Mutations in a minibinder against oxoglutarate dehydrogenase inhibitor

The target was the oxoglutarate dehydrogenase inhibitor of Actinomycetota.

Target sequence: MSENSGNSGSLDPQVETTSVFRADLLKEMESSAGSDASATSADNLPAGAGLLVVKRGPNAGARFLLDQETTSAGRHPESDIFLDDVTVSRRHAEFRRTEDGGYEVVDVGSLNGTYVNREPRNSQVLTTGDEIQIGKFRLVFLASPNN

Starting binder sequence: SEDEELMNISDEEFRALLEKAIDEGDDDARKKLMKASRKRNMKINAAKLGASESLLPKIVKAVIAAQEDPNEPVDEDKFLEIAKAIIAAN

Folding the sequences together gives this model.
């Protein structure tokens, strides 16, 4: 299930540094096509939207649009973001829209915790380039540039 | 042990230790604190299942012993199986 997320490409892995995450990370996560399409897609996000990109795994490069007040993430099949691995709790985390039109991630009682930039968090307001770990999944958050 | 002390400090103190390890680039301390964070979460989740406070260390120890790689996140289905079995036996 998790390996068949609907994006069939793999990412070219690259160890990330803090200062160059948005454009370079997306280019590394897309494919070896060498296109600015990922950065352009993030640049086309409407105000109040966000994007999560799976950084690590056999289905790296999968994308999840954040455009609701609350977007659930978990192993439960009814999760908005379905992460099919036993290290993900059925109800693991939620991405909630903030008053500024951004997003925060909120851990909703997961077994393994939710990590933002390698630090466990109960909740964290997200900025572009933040890496969220949910179980074995690593996701990168991109805010809409039009906020 | 050092791990037992990490189970007994407050969430605020734990977070401060983790932030310090990250800020100083102390990867060994960070890894230890991430492992401790998982154990703290196991205790919380076992308590939600109805485990008494005296059973929490037993459940955590059993789950860790069942892990193939203790540095990886815990299999939630295996955690539930072990925790429920220990609760039922006690």
């Amino acid at each position: 299930m998790s390996e068949n997320s609907g994006n069939s490409g793999s990412l070219d892995p690259q160890v990330e540094t803090t200062s160059v995450f948005r454009a370079d990370l997306l280019k590394e996560m897309e494919s070896s096509a060498g296109s600015d399409a990922s950065a352009t897609s993030a640049d086309n996000l409407p105000a109040g939207a966000g994007l999560l990109v799976v950084k690590r795994g056999p289905n790296a490069g999968a994308r999840f649009l954040l455009d609701q007040e609350t977007t659930s993430a978990g192993r439960h099949p009814e999760s908005d973001i379905f992460l099919d691995d036993v290290t993900v709790s059925r109800r693991h985390a939620e991405f909630r829209r903030t008053e500024d039109g951004g997003y925060e991630v909120v851990d909703v009682g997961s077994l393994n915790g939710t990590y933002v930039n390698r630090e466990p968090r109960n909740s964290q307001v997200l900025t572009t380039g933040d890496e969220i770990q949910i179980g074995k999944f690593r996701l990168v958050f991109l805010a809409s540039p039009n906020n | 042990s050092e791990d037992e002390e990490l189970m007994n400090i407050s969430d605020e103190e734990f977070r401060a230790l983790l932030e310090k390890a990250i800020d100083e680039g102390d990867d060994d301390a960070r890894k230890k604190l991430m492992k401790a964070s998982r154990k703290r979460n196991m205790k919380i989740n076992a308590a939600k299942l109805g485990a008494s406070e005296s059973l929490l260390p037993k459940i955590v120890k059993a789950v860790i012993a069942a892990q193939e790689d203790p540095n990886e996140p815990v299999d939630e289905d295996k955690f539930l199986e072990i925790a429920k079995a220990i609760i039922a036996a006690n």

All structures here were computed, and every effect on binding is a prediction rather than a measurement.

The first design carried E76D/D77L in helix 5. Both original residues formed salt bridges with target R75, and E76 also hydrogen-bonded to the target backbone at V86 and R90 and lay against S89 and L111. Relative to the parent, the starting binder, the pair greatly weakened the predicted association. No reliable binding mode emerged. Shorter reach at 76 or lost charge at 77 could have been responsible.

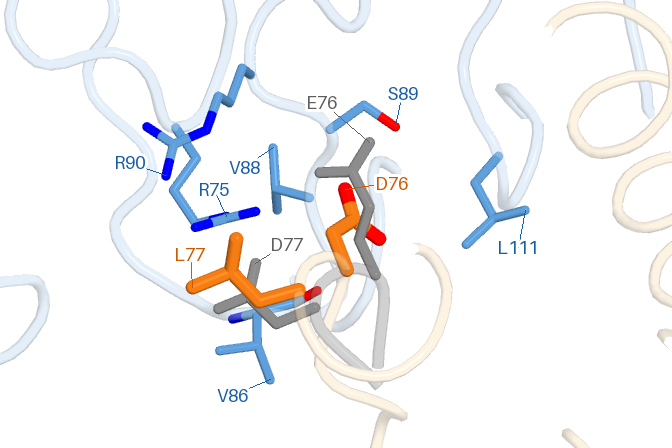
E76D/D77L overlaid on the parent's pose near target R75, V86 and R90, with old side chains gray, new ones orange and target residues blue. The close-ups each come from a single predicted structure, whose polar contacts are dashed; the text goes by what most predictions agree on, which may be fewer bonds.

E76Q changed only the glutamate that paired with target R75. In silico, affinity declined steeply, and the binder could not be placed with confidence. Glutamine has nearly the shape of glutamate, so the negative charge was probably what mattered.

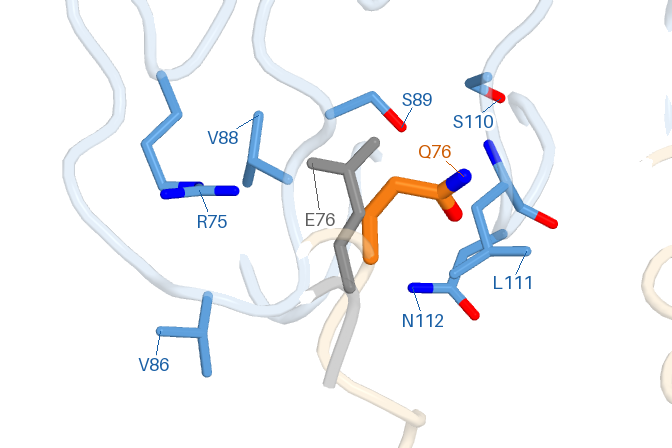
E76Q overlaid on the parent's pose near target R75, V86 and S89.

D75S altered the loop just before helix 5, where the aspartate rested on target V86. This binder was predicted to underperform the parent by a wide margin. Its position on the target was uncertain, a result that the modest V86 contact does not readily explain.

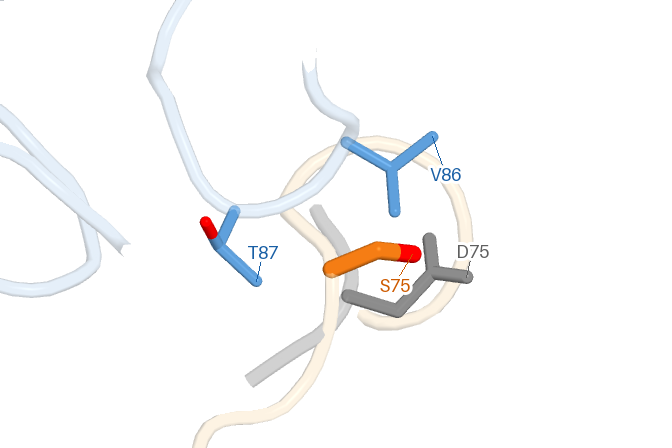
D75S overlaid on the parent's pose beside target V86 and T87.

N41A/F79R replaced residues in helices 3 and 5 that both touched target L111. In short, predicted binding was much worse. No dependable complex formed. Placing a charge beside leucine may have been costly, although the trimmed asparagine could also have contributed.

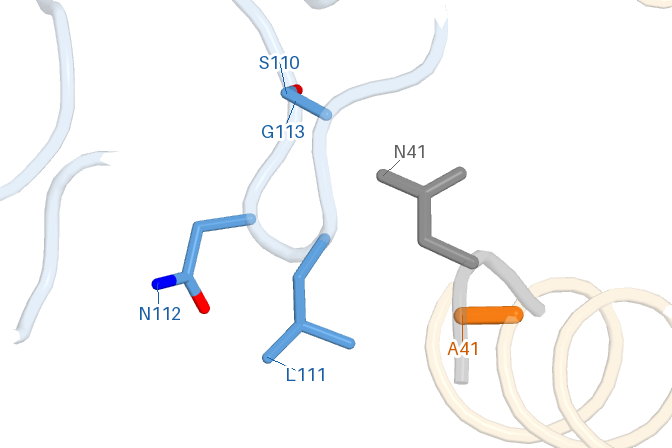
N41A overlaid on the parent's pose near target L111 and N112.

L18M/E19R lay in helix 2, where L18 leaned on target P120 and E19 only grazed target R121. With both mutations present, the binder's hold was expected to tighten greatly. M18 reached target E119 as well as P120, and R19 formed a salt bridge with E119 despite lying near the positive R121. The new ion pair and the flexible methionine may both have helped, but neither was tested alone. This design became the parent.

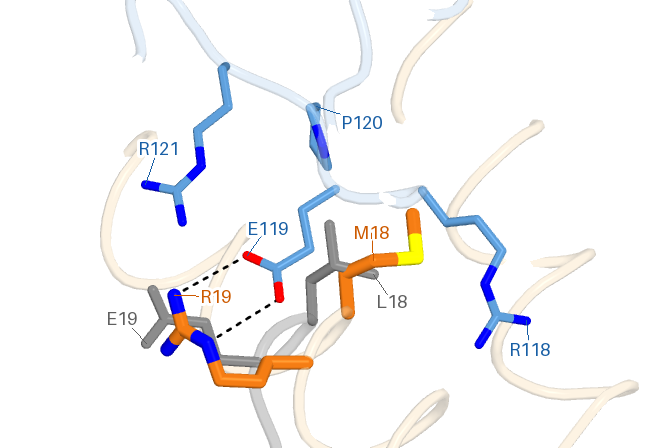
L18M/E19R with target E119, P120 and R121.

R15K changed a helix 2 arginine that lay against target P120 and the like-charged R121. Relative to the parent, it sharply weakened the modeled association. Lysine kept no lasting contact with the target. Since the charge was unchanged, arginine's longer reach and flat guanidinium group probably supplied useful packing.

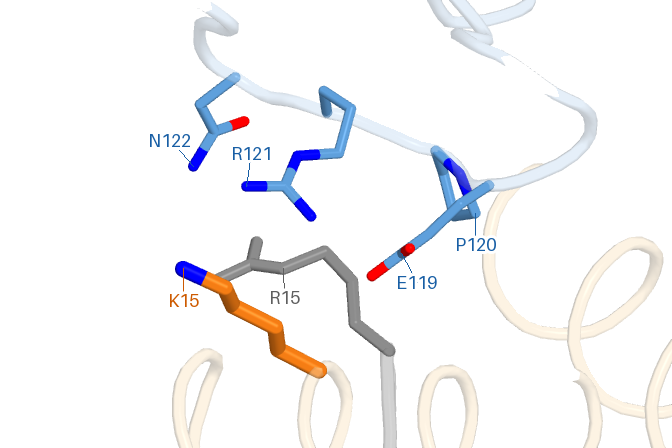
R15K with target P120, R121 and N122.

D75Y put an aromatic ring at the loop position touching target V86. Computed affinity declined relative to the parent. Tyrosine still met V86, and binder R38 and N41 gained contacts with target N112 and L111, respectively, but binder E76 lost its hydrogen bonds to target V86 and S89. Together with D75S, this suggested that the aspartate helped to position its neighbor E76.

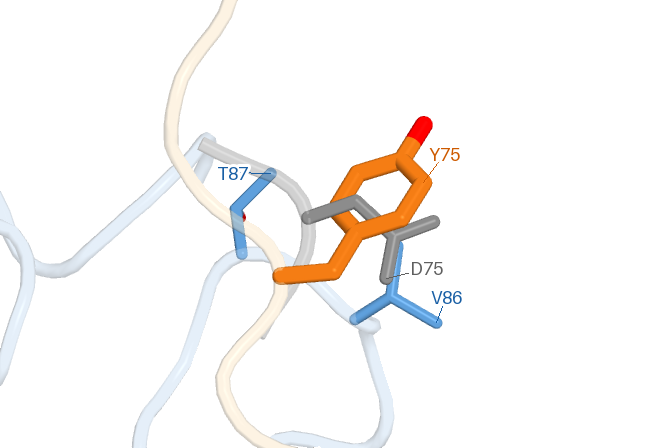
D75Y with target V86 and T87.

F14W/E76Q enlarged a helix 2 ring resting on target P120 and neutralized the glutamate paired with target R75. The binder was predicted to fall far short of the parent, and it had no well-defined placement. E76Q alone had done the same earlier, so little could be inferred about the tryptophan.

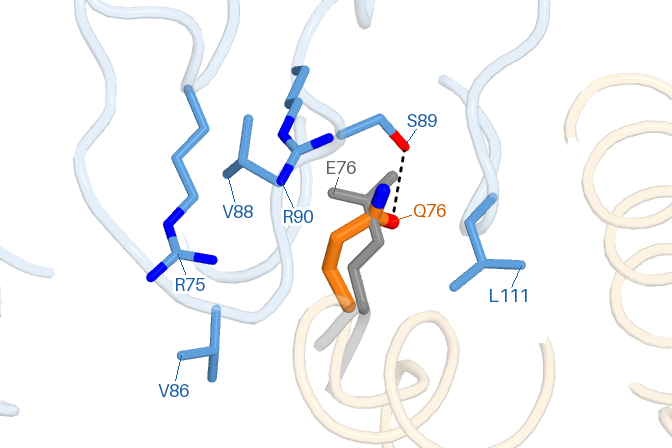
E76Q with target R75, V86, S89 and R90.

N45Q lengthened a helix 3 amide that hydrogen-bonded to the backbone of target S110 and touched L111. In a word, the prediction was better. Q45 nestled against both residues, though without the hydrogen bond, and binder R19 no longer sat close to target R121. The extra methylene may have improved the fit against this target loop. N45Q was carried forward.

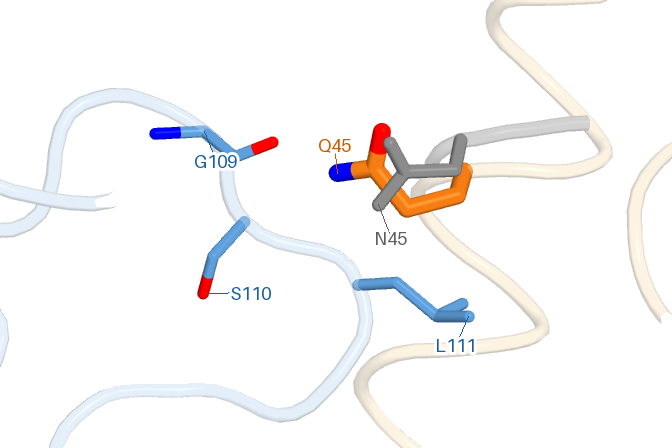
N45Q with target G109, S110 and L111.

R30Y/P57S came next. In helix 3, R30 pressed against the similarly charged target R118, while P57 in helix 4 had no persistent target contact. With this pair present, the modeled hold tightened. Y30 lay against R118 and hydrogen-bonded to its backbone, and S57 stayed out of contact. Binder Q45 gained a hydrogen bond to the backbone of target S110, while D11, F14 and M18 of the binder lost contacts. Relief of charge repulsion was a plausible cause, though this design alone could not separate the mutations. Both passed into the new parent.

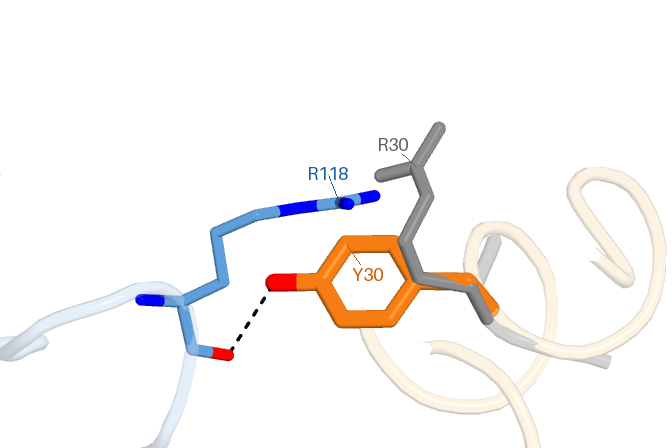
R30Y with target R118.

I22L/F79I exchanged hydrophobic residues that touched target R118 from helix 2 and target L111 from helix 5, respectively. Relative to the parent, the pair greatly weakened the predicted association. Both replacements kept their partners, but binder V74 lost contact with L111, Q45 lost its hydrogen bond, and N41 shifted its bonding from target N112 to S110 and L111. The smaller isoleucine may have unsettled the packing around L111, although I22L could share the blame.

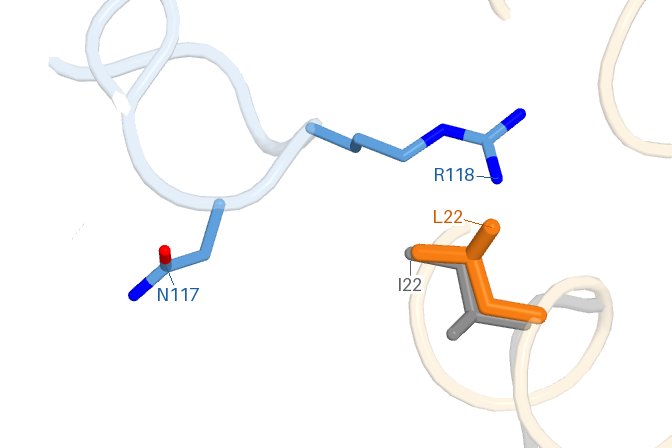
I22L with target N117 and R118.

F79R, now on its own, replaced the ring lying against target L111. In silico, affinity fell far below the parent's, and no credible binding mode remained. This mutation was thus damaging without N41A, probably because a charged side chain is a poor partner for a nonpolar leucine.

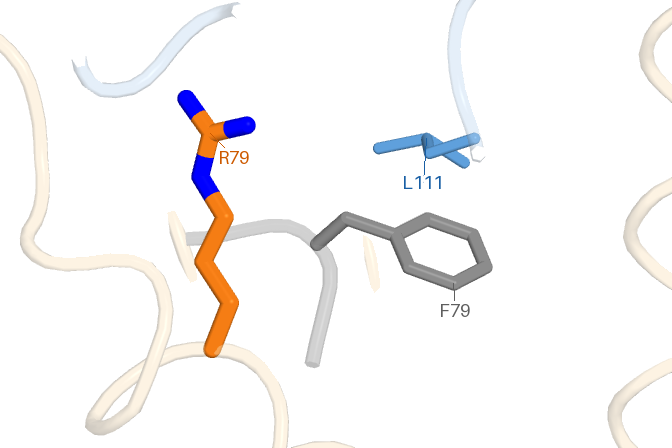
F79R overlaid on the parent's pose beside target L111.

E76L/F79Y removed the carboxylate that engaged target R75, S89 and R90, and added a hydroxyl to the ring on target L111. This binder was predicted to underperform the parent severely. It adopted a different pose, with L76 just brushing target D43 and Y79 making no stable contact. Loss of the glutamate fitted the earlier results at 76, leaving the tyrosine's effect unresolved.

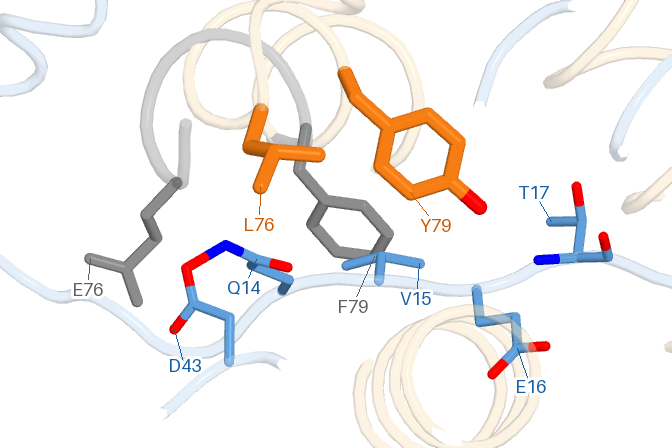
E76L/F79Y with the parent overlaid on the variant's pose, near target Q14, V15, E16, T17 and D43.

Y30R/S37R put arginines into helix 3, where Y30 bonded to the backbone of target R118 and S37 touched and hydrogen-bonded to target Y115. Put briefly, the computed outcome was far worse. R30 faced the like charge of R118, and R37 only skimmed target Y115 and P120. Among other shifts, binder N41 and Q45 lost their bonds to target N112 and S110. Repulsion at 30 and a poor fit at 37 were both plausible causes.

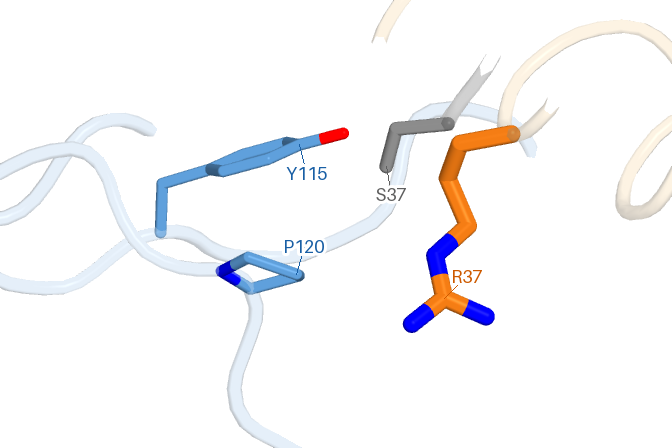
S37R with target Y115 and P120.

N41T replaced the helix 3 asparagine that hydrogen-bonded to the backbone of target N112. With threonine present, the binder's hold was expected to stay about the same. T41 rested on target L111 instead, and binder Q45 lost its bond to target S110. New packing may have offset the lost hydrogen bonds. The parent was retained.

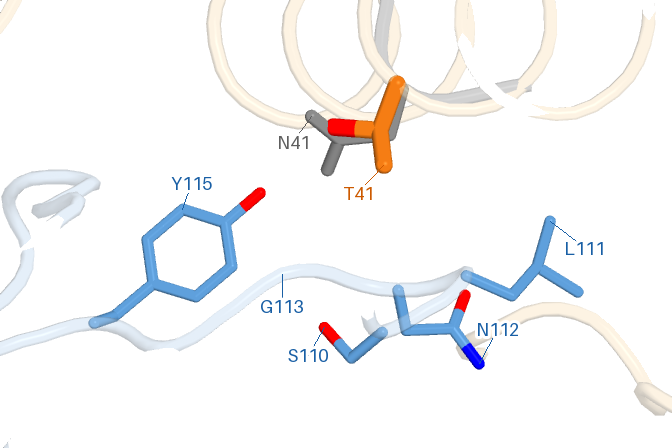
N41T with target S110, L111 and N112.

Y30R alone removed the tyrosine bonded to target R118 while keeping binder S57. Modeled affinity declined relative to the parent, though less than with Y30R/S37R. Arginine again sat near R118 without the tyrosine's hydrogen bond or packing, binder R19 again lay near target R121, and binder Q45 lost its hydrogen bond. This supported tyrosine as the useful part of R30Y/P57S and implied that S37R had done additional harm.

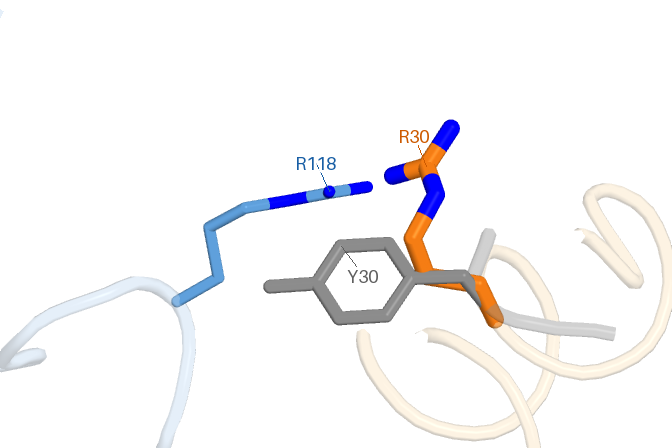
Y30R with target R118.

The best design overall carried L18M/E19R/R30Y/N45Q/P57S. It was predicted to bind far better than the starting binder, and its interface was modeled with confidence.

Final binder sequence: SEDEELMNISDEEFRALMRKAIDEGDDDAYKKLMKASRKRNMKIQAAKLGASESLLSKIVKAVIAAQEDPNEPVDEDKFLEIAKAIIAAN

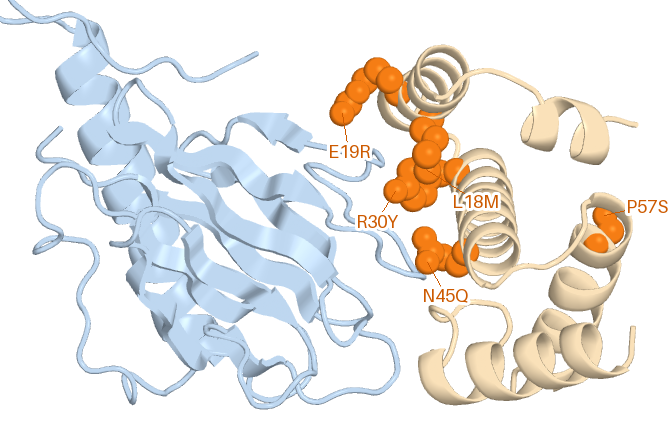
The whole final complex, with the target pale blue, the binder pale orange and side chains that differ from the start as orange spheres.

The predictions favored a binder anchored by glutamate at 76, paired with target R75 and hydrogen-bonded to the loop holding V86, S89 and R90. Every design that replaced it fared far worse, and aspartate was preferred to serine or tyrosine at binder position 75. Around target L111, they favored nonpolar packing from binder F79 and V74, with glutamine at 45 and either asparagine or threonine at 41.

Along target Y115 to R121, the favored binder had a small hydrogen-bonding serine at 37, tyrosine at 30 against R118, arginine at 15 against P120, and the combination of methionine at 18 with arginine at 19, the latter paired with E119. The predictions argued against arginine at binder positions 30 and 79, and probably 37, and against assuming that conservative mutations such as R15K, E76Q or I22L/F79I are harmless.